Designing a minibinder against an archaeal phosphomevalonate dehydratase

This site posed the problem of covering greasy side chains while satisfying the polar groups among them. On the target, an archaeal phosphomevalonate dehydratase, helical isoleucines and tyrosines lay close to hydroxyls, glutamates and backbone groups, which are costly to bury without a partner. All structures and outcomes here are model predictions, untested by experiment.

Target sequence: MRIKGKVVFSGIVDGELVVSRKAISFLGGVDVETGVVREKGHPLEGVSLKGKILLLPRGKGSTVGSYTLYQMKKNGVAPSGIFSVQGDETVVSGAIISEIPMLYDPKGELLNIPCGKRAILNAKEGYLEVQD

Starting binder, 94 residues: MDEEDELFEIYIGILKLFLELMDELEEEMKKNGADEKTIVQVESIKRNLKRILDDIEDGTITDLELIKGIVKMYAEALIRLPERFKKELEEKKQ

A model of the two together, with the target as the first chain:
């Protein structure tokens, strides 16, 4: 299954999907030392983003969420790739500055993909290919 | 004005200078025929920086260590991104 999207930052990565149906607050909602989602009540609370291909609707919260993503990258716990429904400036900027491959504006039901599937995020050609 | 207020103003001034440098980078890339994707990338970074500056100036962001980290992040970006964009331009001229 292949979902097309628009390229934010080019690159090709493969890995395990982490799918968030709710927006993520990076500042305060993710531990920059571990990559673990810490926002209480968030569906991914306790789940690590480290090395995962993260699918999410958008970022939320502080404008400095871009810096949080940058800190995660410097600490080796950032997602390896990102595909978001909306291209909010905070996640987009964080991905570009941190050089994390990223797509947005999916042509399909991105957030209905089961968590834990393996996929290829091809942010050169502009698609996510999910493996069965 | 105490030392924290002086540092606050220094960091604000530095971030405003970075915004000017991003404007110059965008203009240079347009002159050299950068594609729309690259221009959108620069504009997204500029918009985020403008919002961060607004939040610092209106008191939403007050933590000096956080602001210092943000200054360092943009300084590193302004060193690395122009080189990356220049490489992408040269590859497309093939």
């Amino acid at each position: 299954m292949r979902i097309k999207g628009k390229v934010v930052f080019s690159g090709i990565v493969d890995g395990e999907l982490v799918v968030s149906r709710k927006a993520i607050s990076f500042l305060g909602g993710v531990d920059v030392e571990t990559g673990v989602v810490r926002e209480k009540g968030h569906p991914l609370e306790g789940v690590s983003l480290k090395g995962k291909i993260l699918l999410l609707p958008r970022g939320k919260g502080s404008t400095v969420g871009s810096y949080t993503l940058y800190q995660m990258k410097k600490n080796g716990v950032a997602p390896s790739g990102i595909f978001s429904v909306q291209g909010d400036e905070t996640v987009v900027s964080g991905a570009i500055i941190s050089e994390i491959p990223m797509l947005y504006d999916p042509k399909g039901e991105l957030l209905n993909i089961p968590c834990g599937k393996r996929a290829i995020l091809n942010a050169k050609e502009g698609y996510l290919e999910v493996q069965d | 004005m105490d030392e924290e207020d002086e540092l606050f103003e220094i960091y604000i001034g530095i971030l405003k200078l970075f915004l000017e440098l991003m404007d110059e980078l965008e203009e240079e890339m347009k002159k050299n025929g950068a594609d729309e994707k690259t221009i959108v990338q620069v504009e997204s970074i500029k918009r985020n920086l403008k919002r961060i500056l607004d939040d610092i100036e209106d008191g939403t962001i007050t933590d000096l260590e956080l602001i210092k980290g943000i200054v360092k992040m943009y300084a590193e970006a302004l060193i690395r991104l122009p080189e990356r964009f220049k490489k992408e331009l040269e590859e497309k001229k093939q």

The binder's second helix ran past the target's Val7, Val8, Thr63, Glu89, Ser93 and Ile96, while its third faced Tyr67, Tyr70, Ile97 and Glu99. Every substitution was made in the binder, on the running best, initially this starting design.

Round 1 changed isoleucine 45 to tyrosine and arginine 47 to lysine, giving a much poorer predicted binder. Ile45 had packed against the target's Ile96 and Ile97, and Arg47 had formed a salt bridge with its Glu89. The variant could not be placed reliably, though a bulky ring may have crowded the isoleucine patch.

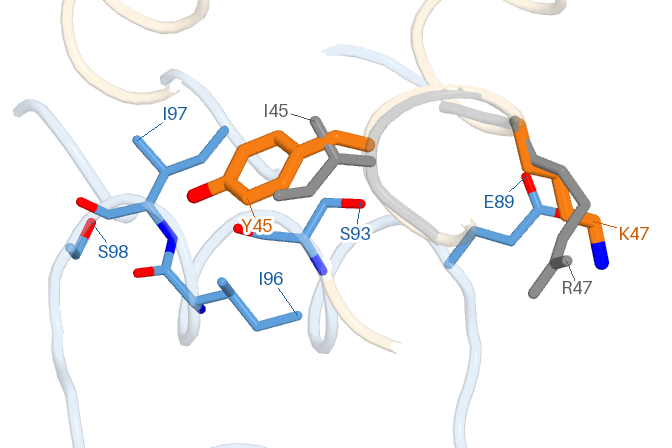
Isoleucine 45 to tyrosine and arginine 47 to lysine, overlaid on the earlier pose near Glu89, Ile96 and Ile97, with old side chains gray, new ones orange and target residues blue. Each close-up shows one of several predicted models, with close polar atoms joined by dashes; only those that persist from model to model count as bonds in the text.

Round 2, arginine 51 to histidine with glutamate 76 to aspartate, produced a better predicted binder and a new running best. His51 traded arginine's salt bridge to the target's Glu89 for a hydrogen bond and stopped packing on Thr63. Asp76 kept the hydrogen bond and packing with the target's Tyr70 but lost a salt bridge to Lys74. The binder's Asn48 gained a hydrogen bond to Glu89, while its Arg47 lost the salt bridge there. Compact hydrogen-bond donors may have suited this glutamate, though neither substitution was tested alone.

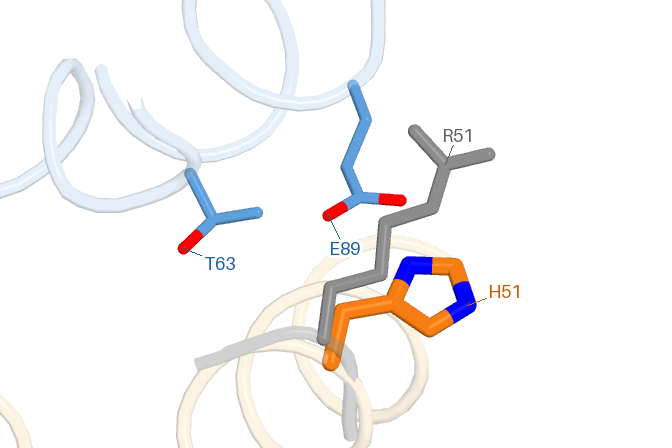
Arginine 51 to histidine, beside the target's Thr63 and Glu89.

In round 3, isoleucine 52 to glutamine and glycine 69 to phenylalanine made a far poorer predicted binder. Gln52 still packed on the target's Thr63 and added hydrogen bonds to its backbone and to Ser66, while Phe69 covered Tyr67, which glycine had only grazed. However, the binder's Asp55 lost its hydrogen bond to Thr63, and its Ile70 left Tyr67. The new contacts may have come at the expense of better ones.

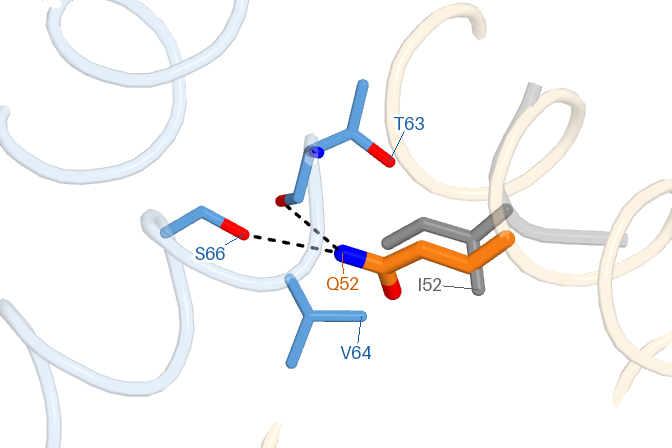
Isoleucine 52 to glutamine, with the target's Thr63, Val64 and Ser66.

Round 4 returned histidine 51 to arginine and changed isoleucine 52 to asparagine; the result was a much poorer predicted binder. With no trustworthy pose, the new contacts were unknown. The changes removed both histidine's hydrogen bond to the target's Glu89 and a nonpolar partner for Thr63, and either could have mattered.

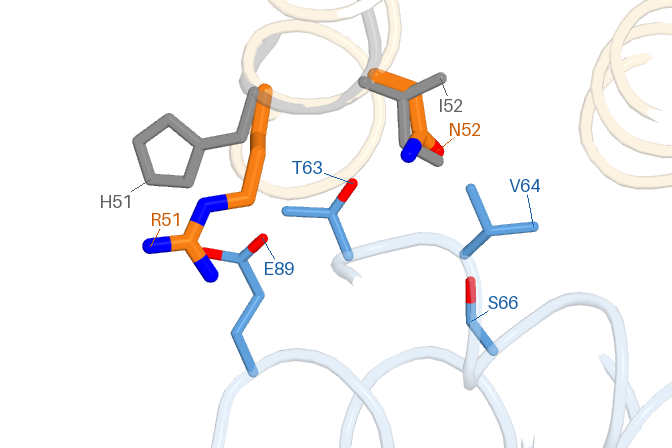
Histidine 51 to arginine and isoleucine 52 to asparagine, overlaid on the earlier pose near the target's Thr63 and Glu89.

Round 5 paired isoleucine 61 to valine with leucine 66 to phenylalanine, yielding a far poorer predicted binder whose placement was uncertain. Ile61, in a loop, had only brushed the target's Thr63 and Val64, whereas Leu66 had rested against Tyr67. A rigid ring may have fitted that spot less well than leucine.

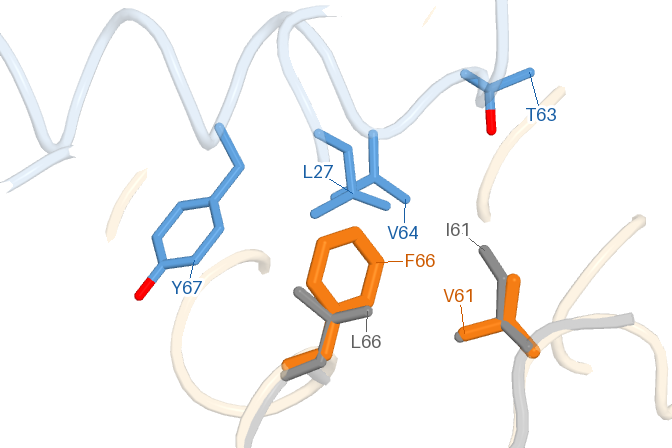
Leucine 66 to phenylalanine and isoleucine 61 to valine, on the earlier pose by the target's Val64 and Tyr67.

Round 6 combined arginine 80 to lysine, leucine 81 to methionine and arginine 84 to histidine, and gave a poorer predicted binder. Lys80 preserved the hydrogen bond to the target's Ile97 backbone and the salt bridge with Glu99. Met81 lost leucine's marginal contacts. His84 still packed on the target's Phe9 but no longer bonded to the Ser10 backbone, perhaps for lack of reach.

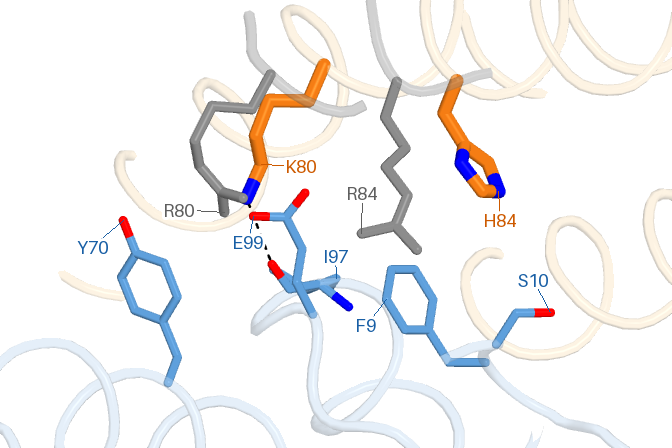
Arginine 80 to lysine and arginine 84 to histidine, with the target's Phe9, Ser10, Ile97 and Glu99.

In round 7, tyrosine 74 to valine and arginine 84 to valine left a much poorer predicted binder. Tyr74 had covered the target's Ile97, and Arg84 had reached Phe9 and Ser10. No dependable pose emerged, but valine is short and a weak helix former, so both reach and helix stability may have suffered.

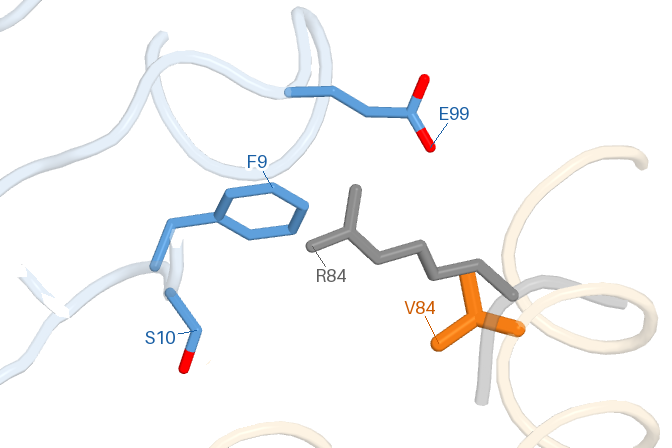
Arginine 84 to valine, superimposed on the earlier pose near the target's Phe9, Ser10 and Glu99.

Round 8 introduced isoleucine 52 to leucine, methionine 73 to lysine and arginine 84 to tryptophan, making a far poorer predicted binder with an unresolved interface. Besides altering contacts with the target's Thr63 and Phe9, it put a charge where Met73 had nestled among Tyr67, Tyr70 and Ile97. Burying that charge was one plausible cost.

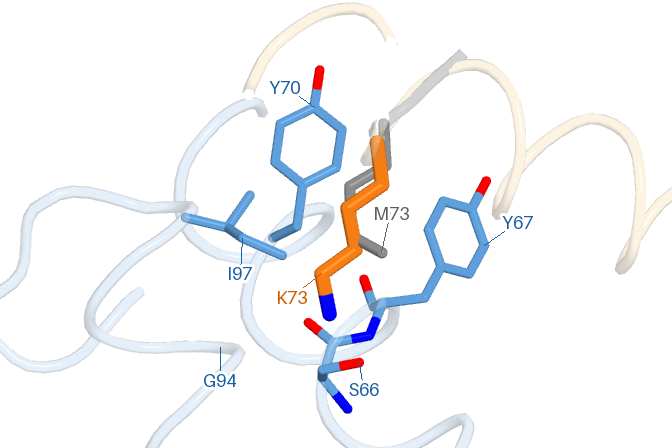
Methionine 73 to lysine, on the earlier pose among the target's Tyr67, Tyr70 and Ile97.

Round 9, alanine 77 to arginine with arginine 80 to asparagine, gave a much poorer predicted binder. Its position on the target was doubtful. Ala77 had sat against the target's Ile97, perhaps leaving little room for arginine, and asparagine lacked the length and charge with which Arg80 had engaged Glu99.

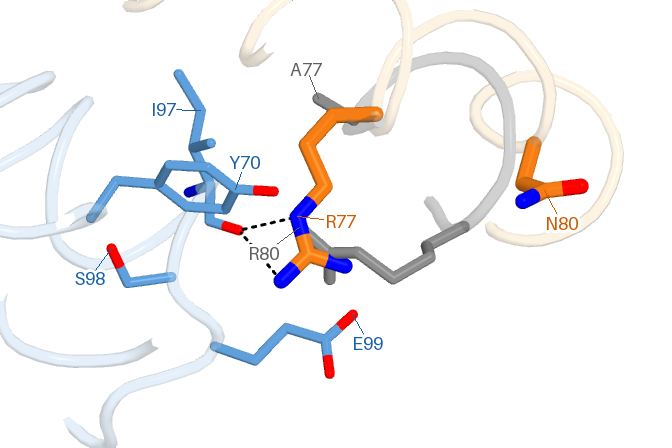
Alanine 77 to arginine and arginine 80 to asparagine, near the target's Tyr70, Ile97 and Glu99.

Round 10 changed lysine 37 to leucine, isoleucine 45 to valine and arginine 80 to lysine. This was a better predicted binder and became the running best. Leu37 kept the packing on the target's Val7 but gave up a hydrogen bond to Ser10, and the smaller Val45 still covered Ile96 and Ile97. Lys80 held the Ile97 backbone without the Glu99 salt bridge. The binder's Arg84 now packed on Glu99 and bonded to the Ile96 backbone, and a hydrogen bond to the target's Ser93 came from Asn48 instead of Ser44. The helices may have settled more snugly, but no single substitution could be credited.

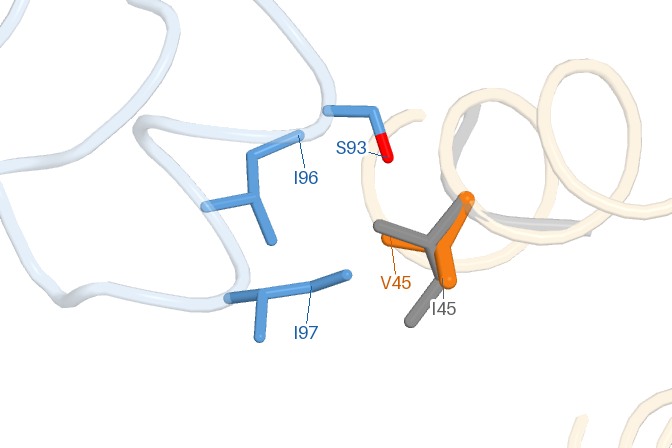
Isoleucine 45 to valine, facing the target's Ser93, Ile96 and Ile97.

In round 11, aspartate 58 to serine, isoleucine 61 to valine and leucine 66 to glutamine produced a far poorer predicted binder with no clear docking position. Asp58 and Ile61 had made little or no contact, so suspicion fell on the polar amide replacing leucine against the target's Tyr67.

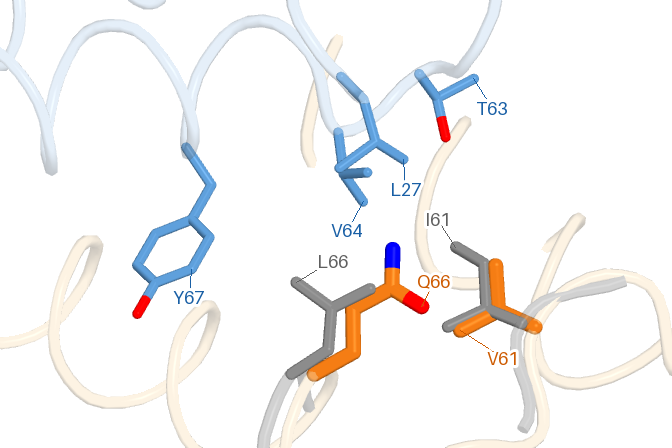
Leucine 66 to glutamine and isoleucine 61 to valine, overlaid on the earlier pose near the target's Val64 and Tyr67.

Round 12 brought glutamine 41 to glutamate, glycine 69 to serine and arginine 84 to lysine, and a much poorer predicted binder resulted. The new contacts could not be established. Gly69 had been peripheral, but Gln41 had bonded to the target's Val8 backbone, and glutamate cannot normally donate a hydrogen bond. Lysine also offered fewer donors than Arg84 had for the target's Ile96 backbone and Glu99.

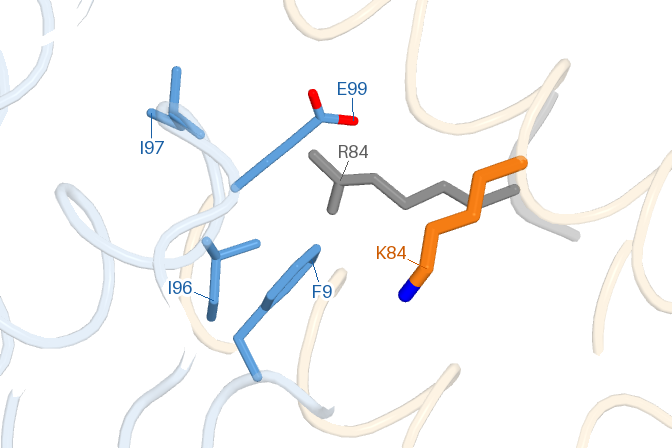
Arginine 84 to lysine, with the target's Phe9, Ile96 and Glu99.

Round 13, aspartate 5 to glutamate with valine 40 to tyrosine, gave a comparable predicted binder, and the running best stood. Position 5 stayed clear of the interface. Unlike valine, Tyr40 reached the target's Val8, Val92 and Tyr104, but the binder's Ile52 lost contact with Val64, possibly offsetting the gain.

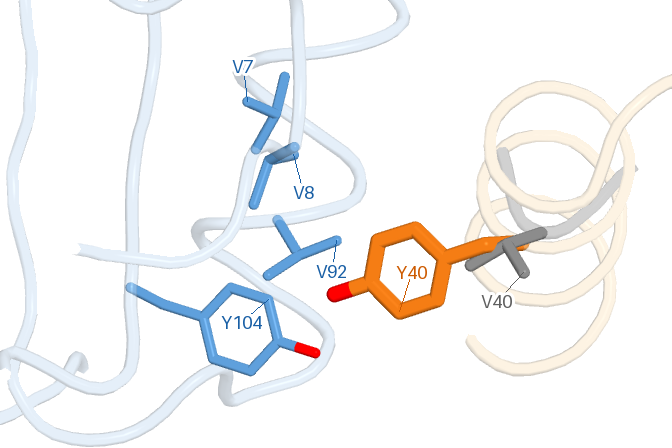
Valine 40 to tyrosine, near the target's Val8, Val92 and Tyr104.

Round 14 changed arginine 47 to leucine, leucine 66 to glutamine and tyrosine 74 to phenylalanine, yielding a far poorer predicted binder that could not be positioned with confidence. Arg47 had hardly reached the target's Glu89, and phenylalanine retained a ring like the one that had covered Ile97. Losing leucine beside Tyr67 was again a plausible cause.

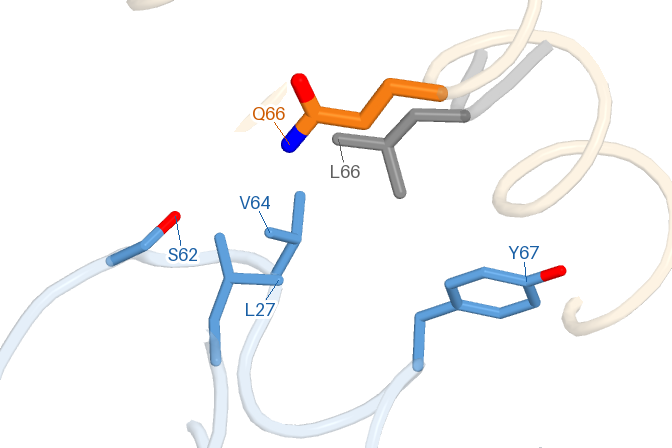
Leucine 66 to glutamine, on the earlier pose beside the target's Leu27, Val64 and Tyr67.

In round 15, glutamine 41 to leucine, valine 45 to isoleucine and isoleucine 52 to phenylalanine made a poorer predicted binder. Leu41 packed on the target's Val8 and Ile96 but could not keep the backbone hydrogen bond. Ile45 touched Ser93 in place of Ile97, while Phe52 kept Thr63 and Val64. The binder's Leu37 moved from Val7 to Tyr104 and its Asn48 lost the bond to Ser93, suggesting that the added bulk had nudged the helix.

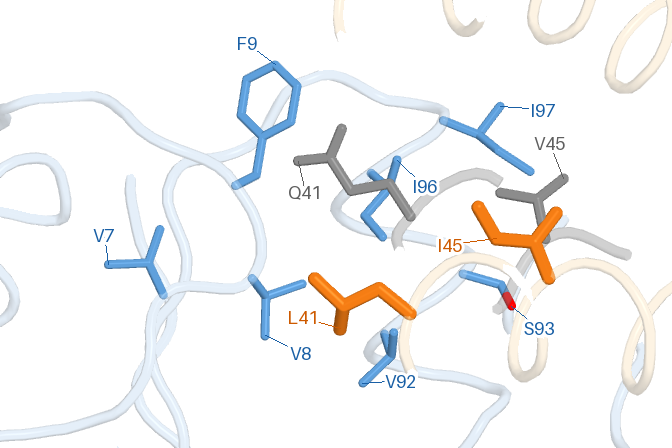
Glutamine 41 to leucine and valine 45 to isoleucine, with the target's Val8, Ser93, Ile96 and Ile97.

Round 16 tried valine 40 to tyrosine with threonine 62 to aspartate. This was neither a better nor a poorer predicted binder, and it was not kept. Loop position 62 made no lasting contact, and Tyr40 again met the target's Val8, Val92 and Tyr104. The binder's Ile52 again left Val64, and its Arg84 lost the bond to the Ile96 backbone, so gains and losses may have cancelled.

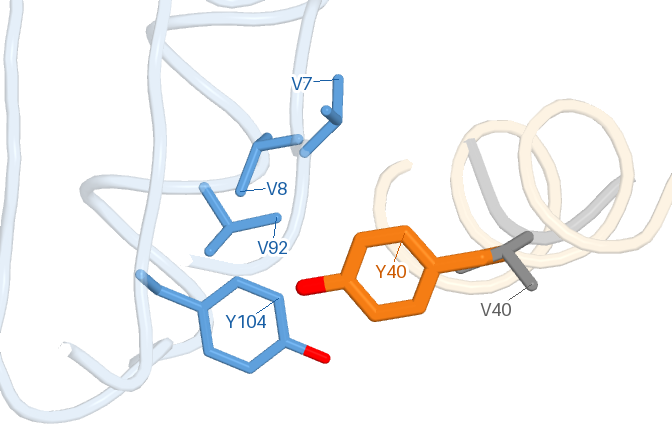
Valine 40 to tyrosine, beside the target's Val7, Val8, Val92 and Tyr104.

Round 17, leucine 66 to glutamine with isoleucine 70 to valine, gave a much poorer predicted binder, lacking a credible pose. Both original residues had packed on the target's Tyr67, and Ile70 also on Val64. Making one polar and the other smaller probably thinned this hydrophobic cover.

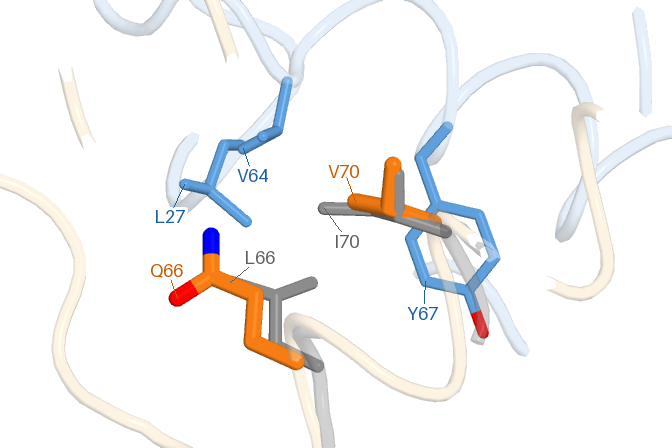
Leucine 66 to glutamine and isoleucine 70 to valine, overlaid on the earlier pose near the target's Val64 and Tyr67.

Round 18 changed valine 45 to glutamine, asparagine 48 to leucine and lysine 80 to arginine, producing a far poorer predicted binder. Gln45 kept its packing and bonded to the target's Ser93 backbone, while Arg80 swapped the Ile97 backbone bond for a Glu99 salt bridge. Leu48 lost asparagine's hydrogen bonds to the target's Thr63 backbone, Ser66, Glu89 and Ser93, and the binder's Ile52 left Thr63 and Val64. Covering polar groups with leucine was probably costly.

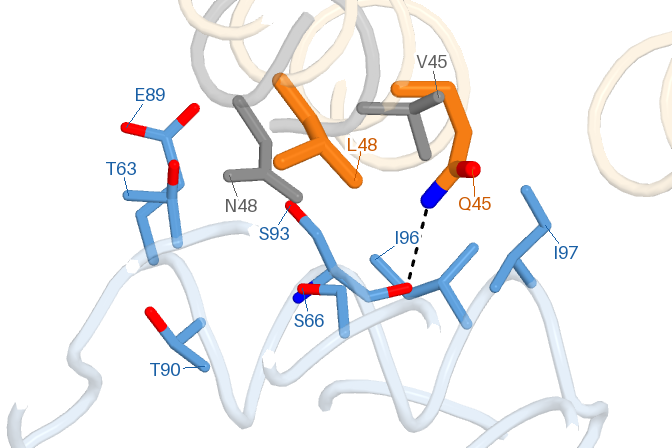
Asparagine 48 to leucine and valine 45 to glutamine, with the target's Thr63, Ser66, Glu89, Ser93 and Ile96.

The best design overall came from round 10 and carried Leu37, Val45, His51, Asp76 and Lys80. It was a far better predicted binder than the start, with a confidently modelled interface.

Final sequence: MDEEDELFEIYIGILKLFLELMDELEEEMKKNGADELTIVQVESVKRNLKHILDDIEDGTITDLELIKGIVKMYADALIKLPERFKKELEEKKQ

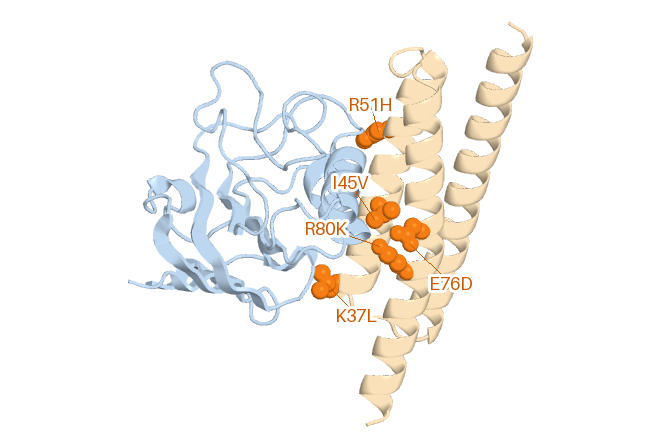
The final complex, with the target pale blue, the binder pale orange and side chains that differ from the start as orange spheres.

Because substitutions always came in groups, the lessons for single positions remained inferences. The predictions favored nonpolar cover for the target's Val64, Tyr67, Ile96 and Ile97, supplied by the binder's Ile52, Leu66, Ile70, Met73 and the ring of Tyr74, with small residues at 45 and 77. Leucine at 37 suited the target's Val7.

Around that core they favored well-placed hydrogen bonds. The binder's Asn48 served the polar cluster of Thr63, Ser66, Glu89 and Ser93, flanked by His51 at Glu89 and Asp55 at Thr63. Its Gln41 met the target's Val8 backbone and Asp76 met Tyr70, while long, basic Lys80 and Arg84 reached the backbone of Ile97 and Ile96, with Arg84 also pairing with Glu99.

The predictions argued against polar or charged residues at binder positions 52, 66 and 73, large ones at 45 and 77, and replacing Gln41, Asn48 or Arg84. Extra packing from position 40 brought no net benefit, so the modelled site favored a close chemical fit over simply adding contacts.